# A nanobody against a Vibrio DUF2750 domain-containing protein

Target, the DUF2750 domain-containing protein: MSKLTSDIQANLDLFVAETKKNSLVWGLRNEEGWLSCDSTEFENSEVMPFWSAKEDAQAHNVEEWADFEVLEIPLDIFVEDWLLTLSEDGVLVGTNWNAQLEGKEVEPSDLAKMYLD

Starting nanobody: DVQLVESGGGLVQAGGSLRLSCAASGFTFSRFAMYWGRQAPGKGREWVSGIILSGTTAYYASSVKGRFTISRDNAKNTLYLQMNNLKPEDTALYYCATTRLPLPGSVEYFEYWGQGTQVTVSS

In silico complex, binder last:
């Protein structure tokens, strides 16, 4: 089912590969906005998490995040618009965080470079 | 302080054309995706068209694709909708709207919207 593991670099690599393959990114949104969290790596930084598979995002809309809806985001909009917007806002991107909420926090500009081929 | 002010609506015969404008103020226009929506009498809001920050990529509802063209002028903080080959079913209040993180095809995630400009297409 889920391909996510404790190897957070492999989960990042999977994020890029699967989003390229399916042309979709998955995020969580409620009536107040898109899910964002405090960074565990950098003080005073926000992180917005995303997933490359719907079921991996769905694993997190429980308990305190139960009011979030899983939504698909077209990859072209994500790369061309969202990553630029998040970079300007100083918001990091969480990529394929596993069920224990472990995963990479990536600069949007660094993530965007991974889609240049 | 966000303001979106639409203009250019009016009465036009079927087959005619109109160009709508949306003047934006109170935010950095070039950092927001922009949208046109419409609401016909007795119906819910309908997503019409959207355009990303740079203006290079535009999206259209199937009912208007090929007839409507969205554009933006970031230097003038203005959004446009060129409407050609208008039909009576295009009769609606047209409003512009914005959000920072765009999802095409949905009106539910607009953060700000204007009061609208009326377009009436007679047969």
């Amino acid at each position: 089912m889920s391909k996510l593991t404790s190897d957070i670099q492999a989960n990042l690599d999977l994020f890029v590969a699967e989003t390229k393959k399916n042309s979709l990114v998955w995020g969580l949104r409620n009536e107040e906005g898109w899910l964002s969290c405090d960074s565990t790596e950098f003080e005073n930084s926000e992180v917005m998490p995303f997933w490359s598979a719907k079921e991996d995002a769905q694993a997190h809309n429980v308990e305190e995040w139960a009011d979030f809806e899983v939504l698909e985001i077209p990859l072209d909009i994500f790369v061309e618009d969202w990553l630029l917007t998040l970079s300007e806002d100083g918001v990091l991107v969480g990529t394929n965080w596993n069920a224990q909420l472990e995963g990479k926090e990536v600069e949007p500009s660094d993530l965007a470079k991974m889609y240049l081929d | 302080d966000v303001q979106l002010v639409e203009s250019g609506g009016g009465l036009v015969q079927a087959g005619g054309s109109l160009r709508l404008s949306c003047a934006a103020s109170g935010f950095t226009f070039s950092r927001f995706a922009m949208y046109w929506g419409r609401q016909a009498p007795g119906k819910g809001r309908e997503w019409v068209s959207g355009i990303i920050l740079s203006g290079t990529t535009a999206y259209y509802a199937s009912s208007v694709k090929g007839r409507f063209t969205i554009s933006r002028d970031n230097a003038k903080n203005t959004l446009y909708l060129q409407m050609n080959n208008l039909k009576p079913e295009d009769t609606a209040l047209y409003y512009c709207a914005t959000t920072r993180l765009p999802l095409p095809g949905s009106v539910e995630y607009f953060e700000y919207w204007g009061q609208g400009t009326q377009v009436t297409v007679s047969s």

The site combines an acidic helical face (target D76, D81, E88, D89) with a hydrophobic patch (target W34, M48, I73, I77, W82). Binder R31 in CDR1 and R100 in CDR3 form salt bridges, CDR2 lies against the helical face, and CDR3 residues 101 to 104 cover the patch. Numbering is sequential along each chain and follows no antibody scheme.

All structures and binding effects here come from computation, not measurement. Each step modifies the template, meaning the best design so far.

## The CDR3 tip and the flanking arginines

Step 1. Computationally, the binder carrying P102M and L103N binds less favorably than the template. In the template, P102 rests on target D81 and W82, with a backbone hydrogen bond to W82, while L103 covers target W34 and I73. The variant cannot be placed reliably. A polar asparagine may suit this nonpolar surface poorly, but its effect cannot be separated from the loss of proline.

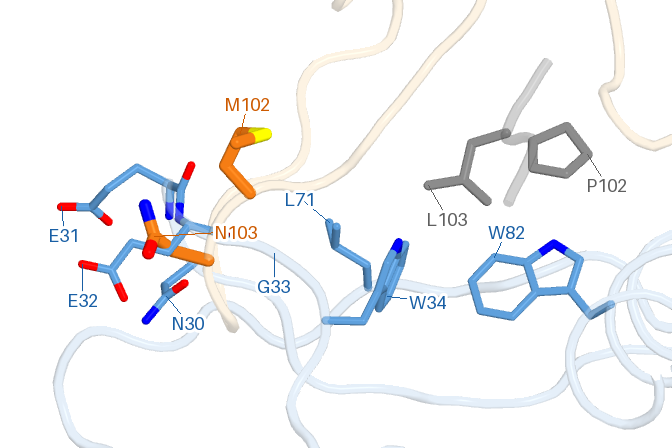
P102M and L103N, laid onto the template's pose near target W34, L71 and W82, with old side chains gray, new ones orange and target residues blue. Each close-up shows one of several predicted models, with close polar atoms joined by dashes; the discussion ignores those that don't recur across predictions.

Step 2. Once T57Y and L101V are in the sequence, predicted affinity is lower. Binder T57 only grazes target E80, whereas L101 nestles among target W34, M48, W82 and T85. The variant's pose is uncertain. Valine may be too short to fill that space, or tyrosine may crowd CDR2.

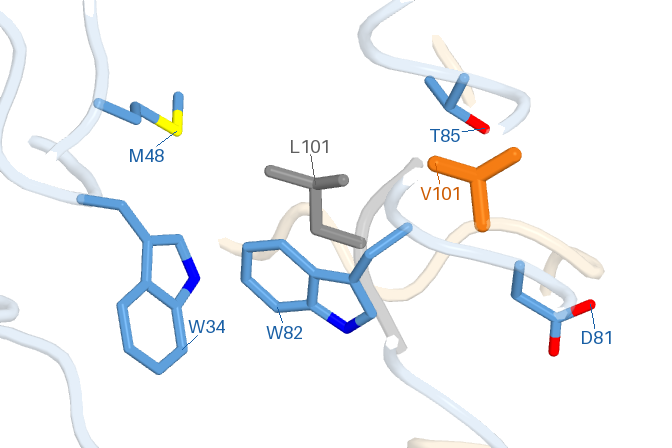
L101V among target W34, M48, D81, W82 and T85.

Step 3. For this binder, R31N with R100L is predicted to hinder binding. Binder R31 forms a salt bridge with target E88, and R100 forms one with D89 while leaning on T85. No dependable pose emerges, but neutral side chains cannot make these charge pairs, which is a plausible cause. The starting design remains the template.

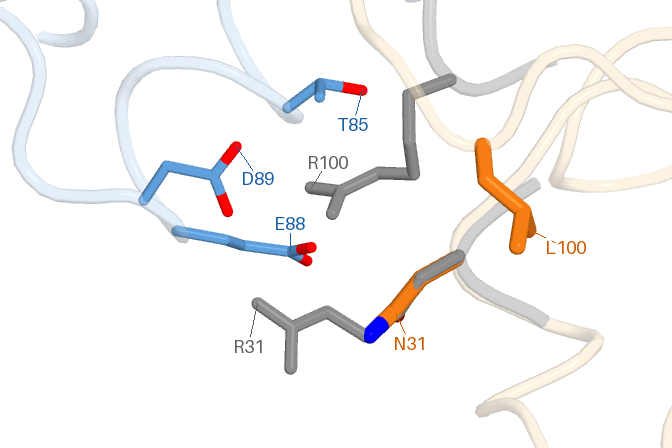
R31N and R100L, laid onto the template's pose beside target T85, E88 and D89.

## CDR2 and the hydrophobic patch

Step 4. The variant with L53R and L101F is expected to bind the target far better, and becomes the template. Binder L53 simply lies against target D81. Arginine there makes salt bridges with D81 and E88, a backbone hydrogen bond to D81 and a hydrogen bond to T85, and also touches L84. Binder F101 retains leucine's contacts with target W34, M48, W82 and T85 and reaches L86. Charge pairing and fuller packing could both contribute.

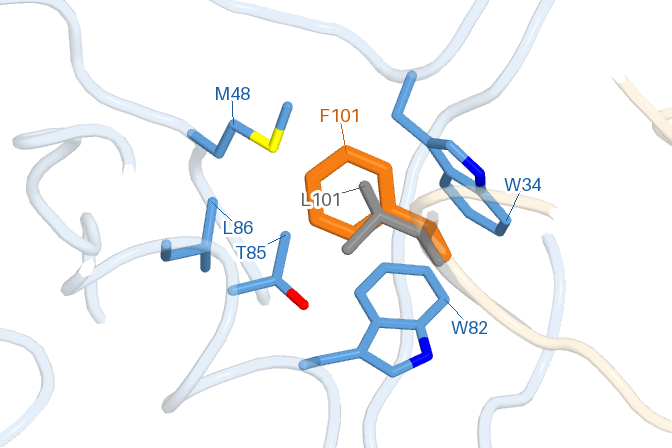
L101F among target W34, M48, W82, T85 and L86.

Step 5. If the binder is given S54T, it is predicted to bind no differently. Neither serine nor threonine holds a lasting contact with the target, so the added methyl group appears to have little to do. Serine stays.

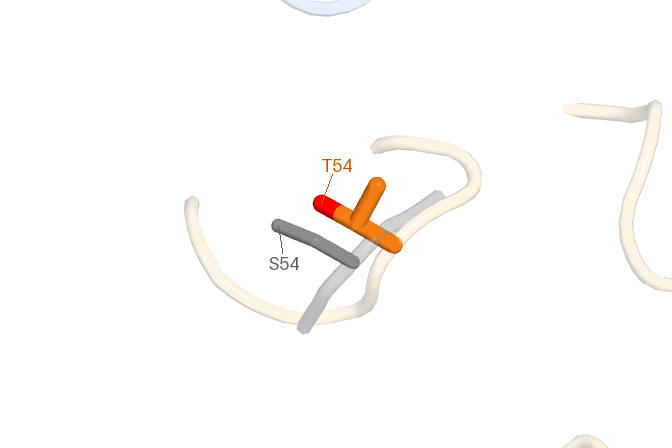
S54T, with no target residue close enough to be drawn.

Step 6. For R31L with R53S, the predicted outcome is a large loss of affinity. Binder L31 settles on target L84 in place of the salt bridge to E88. S53 still hydrogen-bonds to target D81, but gives up arginine's salt bridges and its contacts with L84 and T85. Removing both positive charges from beside this acidic face is the likely cost.

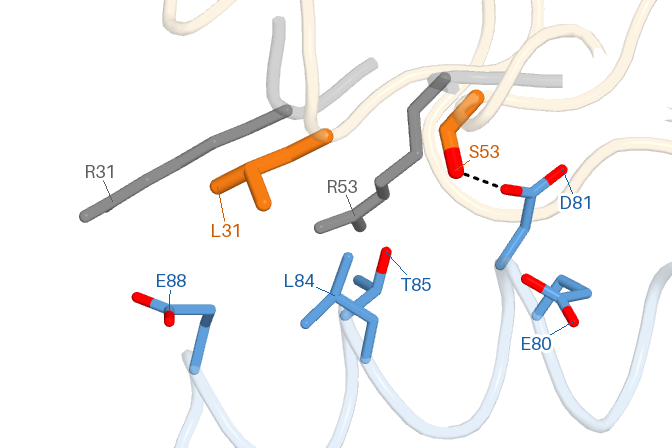
R31L and R53S facing target E80, D81, L84, T85 and E88.

Step 7. Computationally, the binder carrying P102F binds more favorably than the template, and replaces it. Phenylalanine stays against target I77 and D81 and stops packing against W82, but keeps the backbone hydrogen bond to W82 and adds one to D81. Unlike proline, it has a backbone NH to donate, which may explain the gain.

Nearby, binder R100 gains a salt bridge to target E88 and R53 loses its backbone bond to D81. Binder F101 and P104 lose contact with target W34 and P74, respectively.

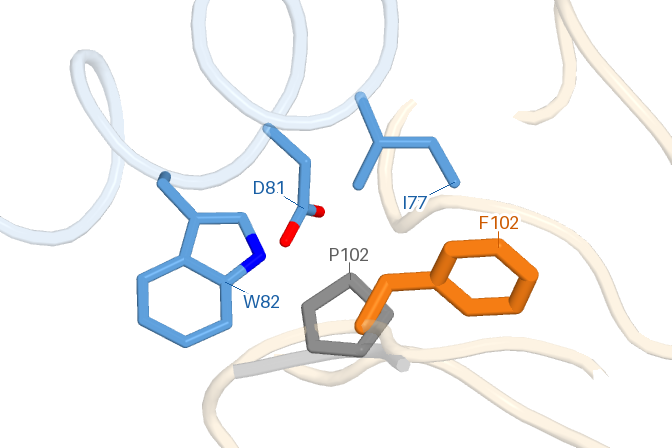
P102F beside target I77, D81 and W82.

## CDR3 between the strands and the helical face

Step 8. Once R100H and Y109A are in the sequence, modelled affinity is lower. Histidine remains on target T85 and adds a backbone hydrogen bond there, but it is shorter and mostly uncharged, and the bridges to E88 and D89 disappear. Alanine only brushes target R29, where tyrosine covers R29 and L71 and hydrogen-bonds to E69. Either loss could account for the drop.

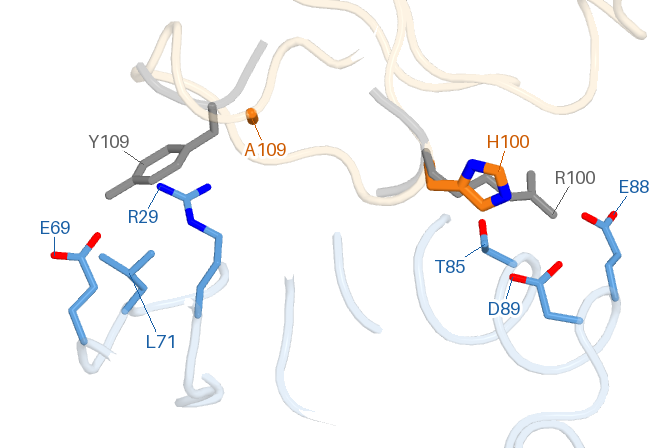
R100H and Y109A with target R29, E69, L71, T85, E88 and D89.

Step 9. For this binder, L103H is computed to be binding-neutral. Histidine keeps target W34, trades I73 for L71 and hydrogen-bonds to the backbone of E72. Meanwhile, binder F102 loses its packing against target D81, and P104 against I77. Gains and losses seem to cancel, and leucine stays.

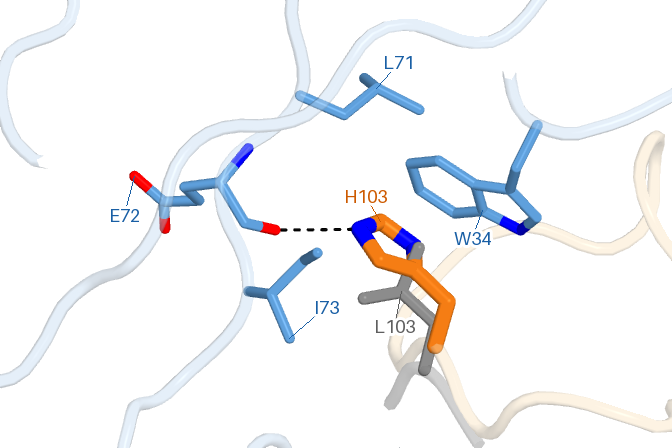
L103H near target W34, L71, E72 and I73.

Step 10. The variant with R53L and P104K is expected to bind the target worse. Leucine gives up arginine's hydrogen bond to target T85 and salt bridge to E88, and only skims the helical face. Lysine loses proline's contact with target I77 and finds no stable partner, despite the acidic surroundings. This step alone cannot divide the cost between them, and the template is unchanged.

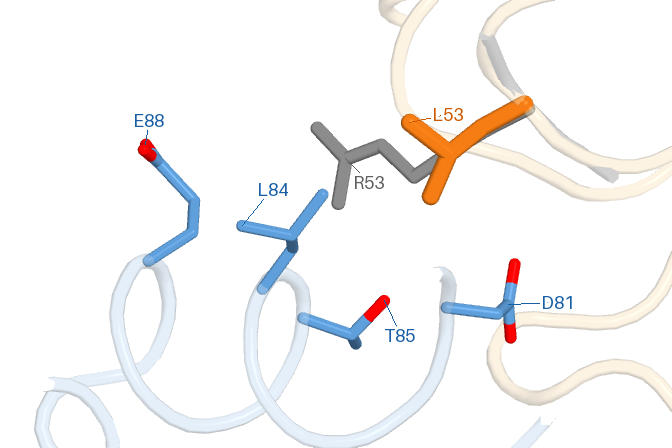
R53L facing target D81, L84, T85 and E88.

## CDR2 along the acidic face

Step 11. Given T57R and S106T, the binder is predicted to bind no differently. Arginine replaces threonine's hydrogen bond to target E80 with packing and salt bridges at D76 and E80, while binder position 106 makes no lasting contact either way. The cost of stripping water from the charges may offset the new bridges, as may binder L103 losing target I73. Neither substitution is kept.

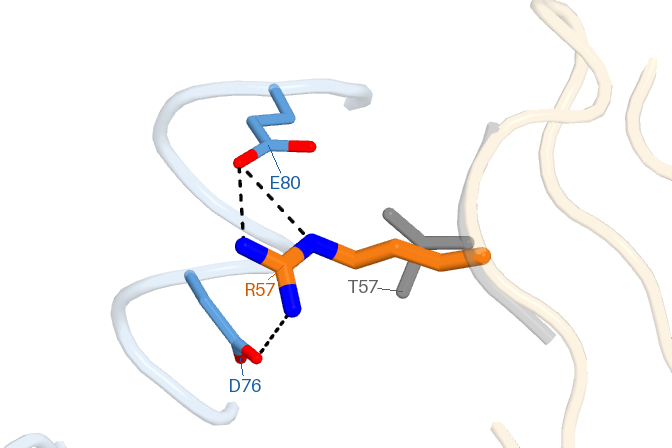
T57R beside target D76 and E80.

Step 12. For S54T with T99N, the predicted outcome is no change in affinity. Neither binder position engages the target consistently, before or after, which fits the result. The template stays.

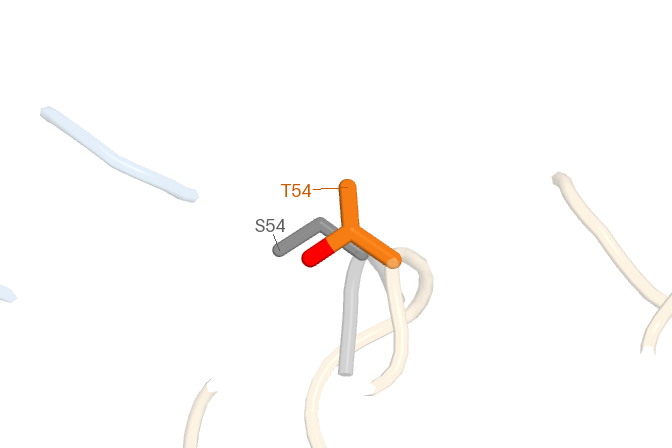
S54T, with no target residue near enough to appear.

Step 13. Computationally, the binder carrying R53L and S54T binds more favorably, and becomes the template. Leucine lies against target D81 and L84, and T54 lightly touches L84. Arginine's bonds to target T85 and E88 are gone, as is the bridge from binder R100 to E88, so the contacts do not readily explain the gain.

S54T is neutral beside R53 in steps 5 and 12, which points to leucine or to the pair acting together. The result also makes P104K the likelier source of the loss in step 10.

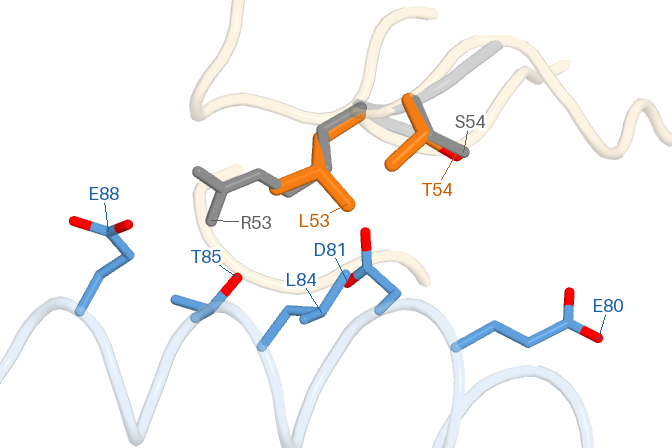
R53L and S54T facing target E80, D81, L84, T85 and E88.

## The CDR3 aromatics and the base of the loop

Step 14. Once L103F and Y109F are in the sequence, predicted affinity is essentially unchanged. Binder F103 keeps target W34 and exchanges W82 for L71. F109 still covers target R29 and L71 but has no hydroxyl to bond with E69, suggesting that the ring matters more than that bond. Neither is carried forward.

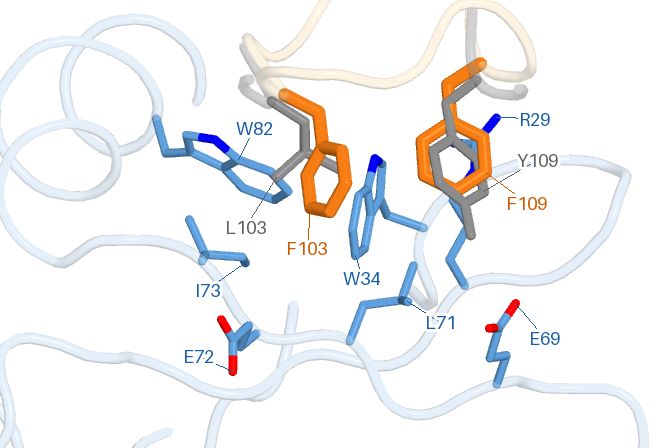
L103F and Y109F near target R29, W34, E69, L71 and W82.

Step 15. For this binder, F101L with F102Q is predicted to hinder binding severely. In the template, F101 sits among target W34, M48, W82, T85 and L86, and F102 covers I77 and D81. The variant has no reliable placement. Losing both rings plausibly weakens the hydrophobic center of the interface, though their shares are unknown.

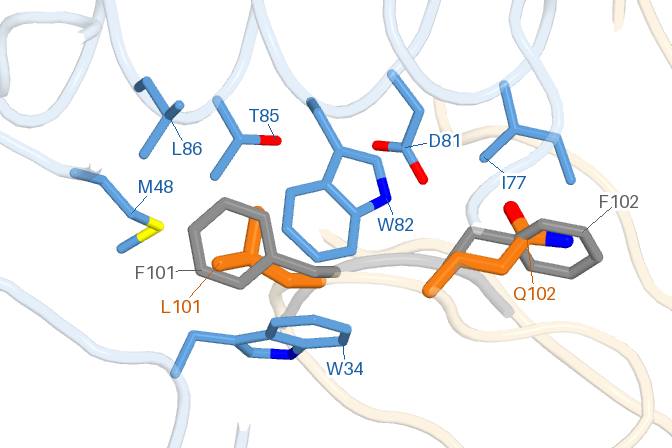
F101L and F102Q with target W34, M48, I77, D81, W82, T85 and L86.

Step 16. The R100P variant is expected to bind the target far worse, and is not kept. Proline loses the salt bridge to target D89 and hardly reaches T85, against which arginine rests. Its rigid backbone may also disturb the neighboring F101 and F102.

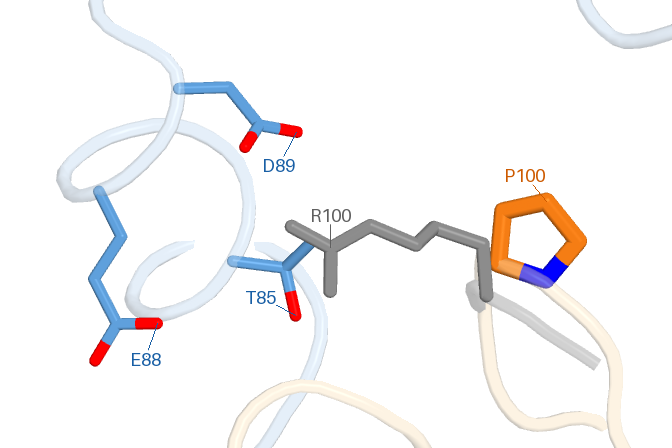
R100P beside target T85, E88 and D89.

## The whole interface

The best design is the template from step 13: DVQLVESGGGLVQAGGSLRLSCAASGFTFSRFAMYWGRQAPGKGREWVSGIILTGTTAYYASSVKGRFTISRDNAKNTLYLQMNNLKPEDTALYYCATTRFFLPGSVEYFEYWGQGTQVTVSS

It differs from the start by S54T, L101F and P102F, with position 53 back at leucine. It is predicted to bind far better than the start, and its interface is modelled with confidence.

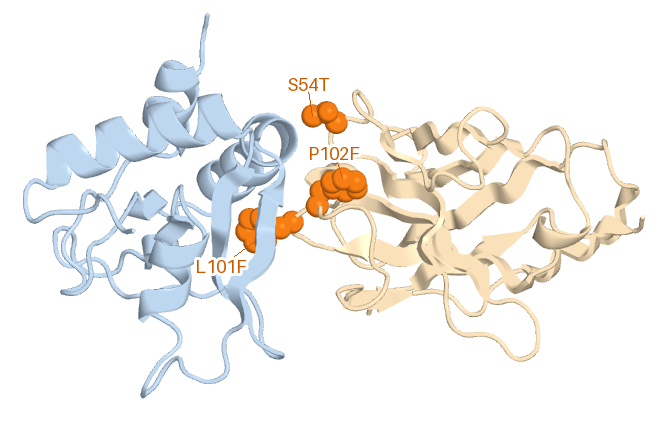
The final complex, with the target pale blue, the binder pale orange and the side chains changed by S54T, L101F and P102F as orange spheres.

The predictions favor a hydrophobic CDR3 center flanked by positive charge. Binder F101 fills the patch around target W34, M48 and W82, while F102 covers I77 and makes backbone hydrogen bonds to D81 and W82. Of these two, only F102 is tested alone. Arginine is favored at binder position 100, facing target D89, and apparently at 31, facing E88, although R31 is only changed in pairs.

Around this center, the predictions prefer binder L53 with T54 near target L84, and retain P104 against I77 and a ring at 109 over R29 and L71. Binder position 103 accepts leucine, histidine or phenylalanine against target W34.

They disfavor proline at 100 and combinations that shrink the hydrophobic center, put polar amides in it or strip away the flanking arginines. Extra salt bridges, such as those from binder R57, do not guarantee a predicted gain.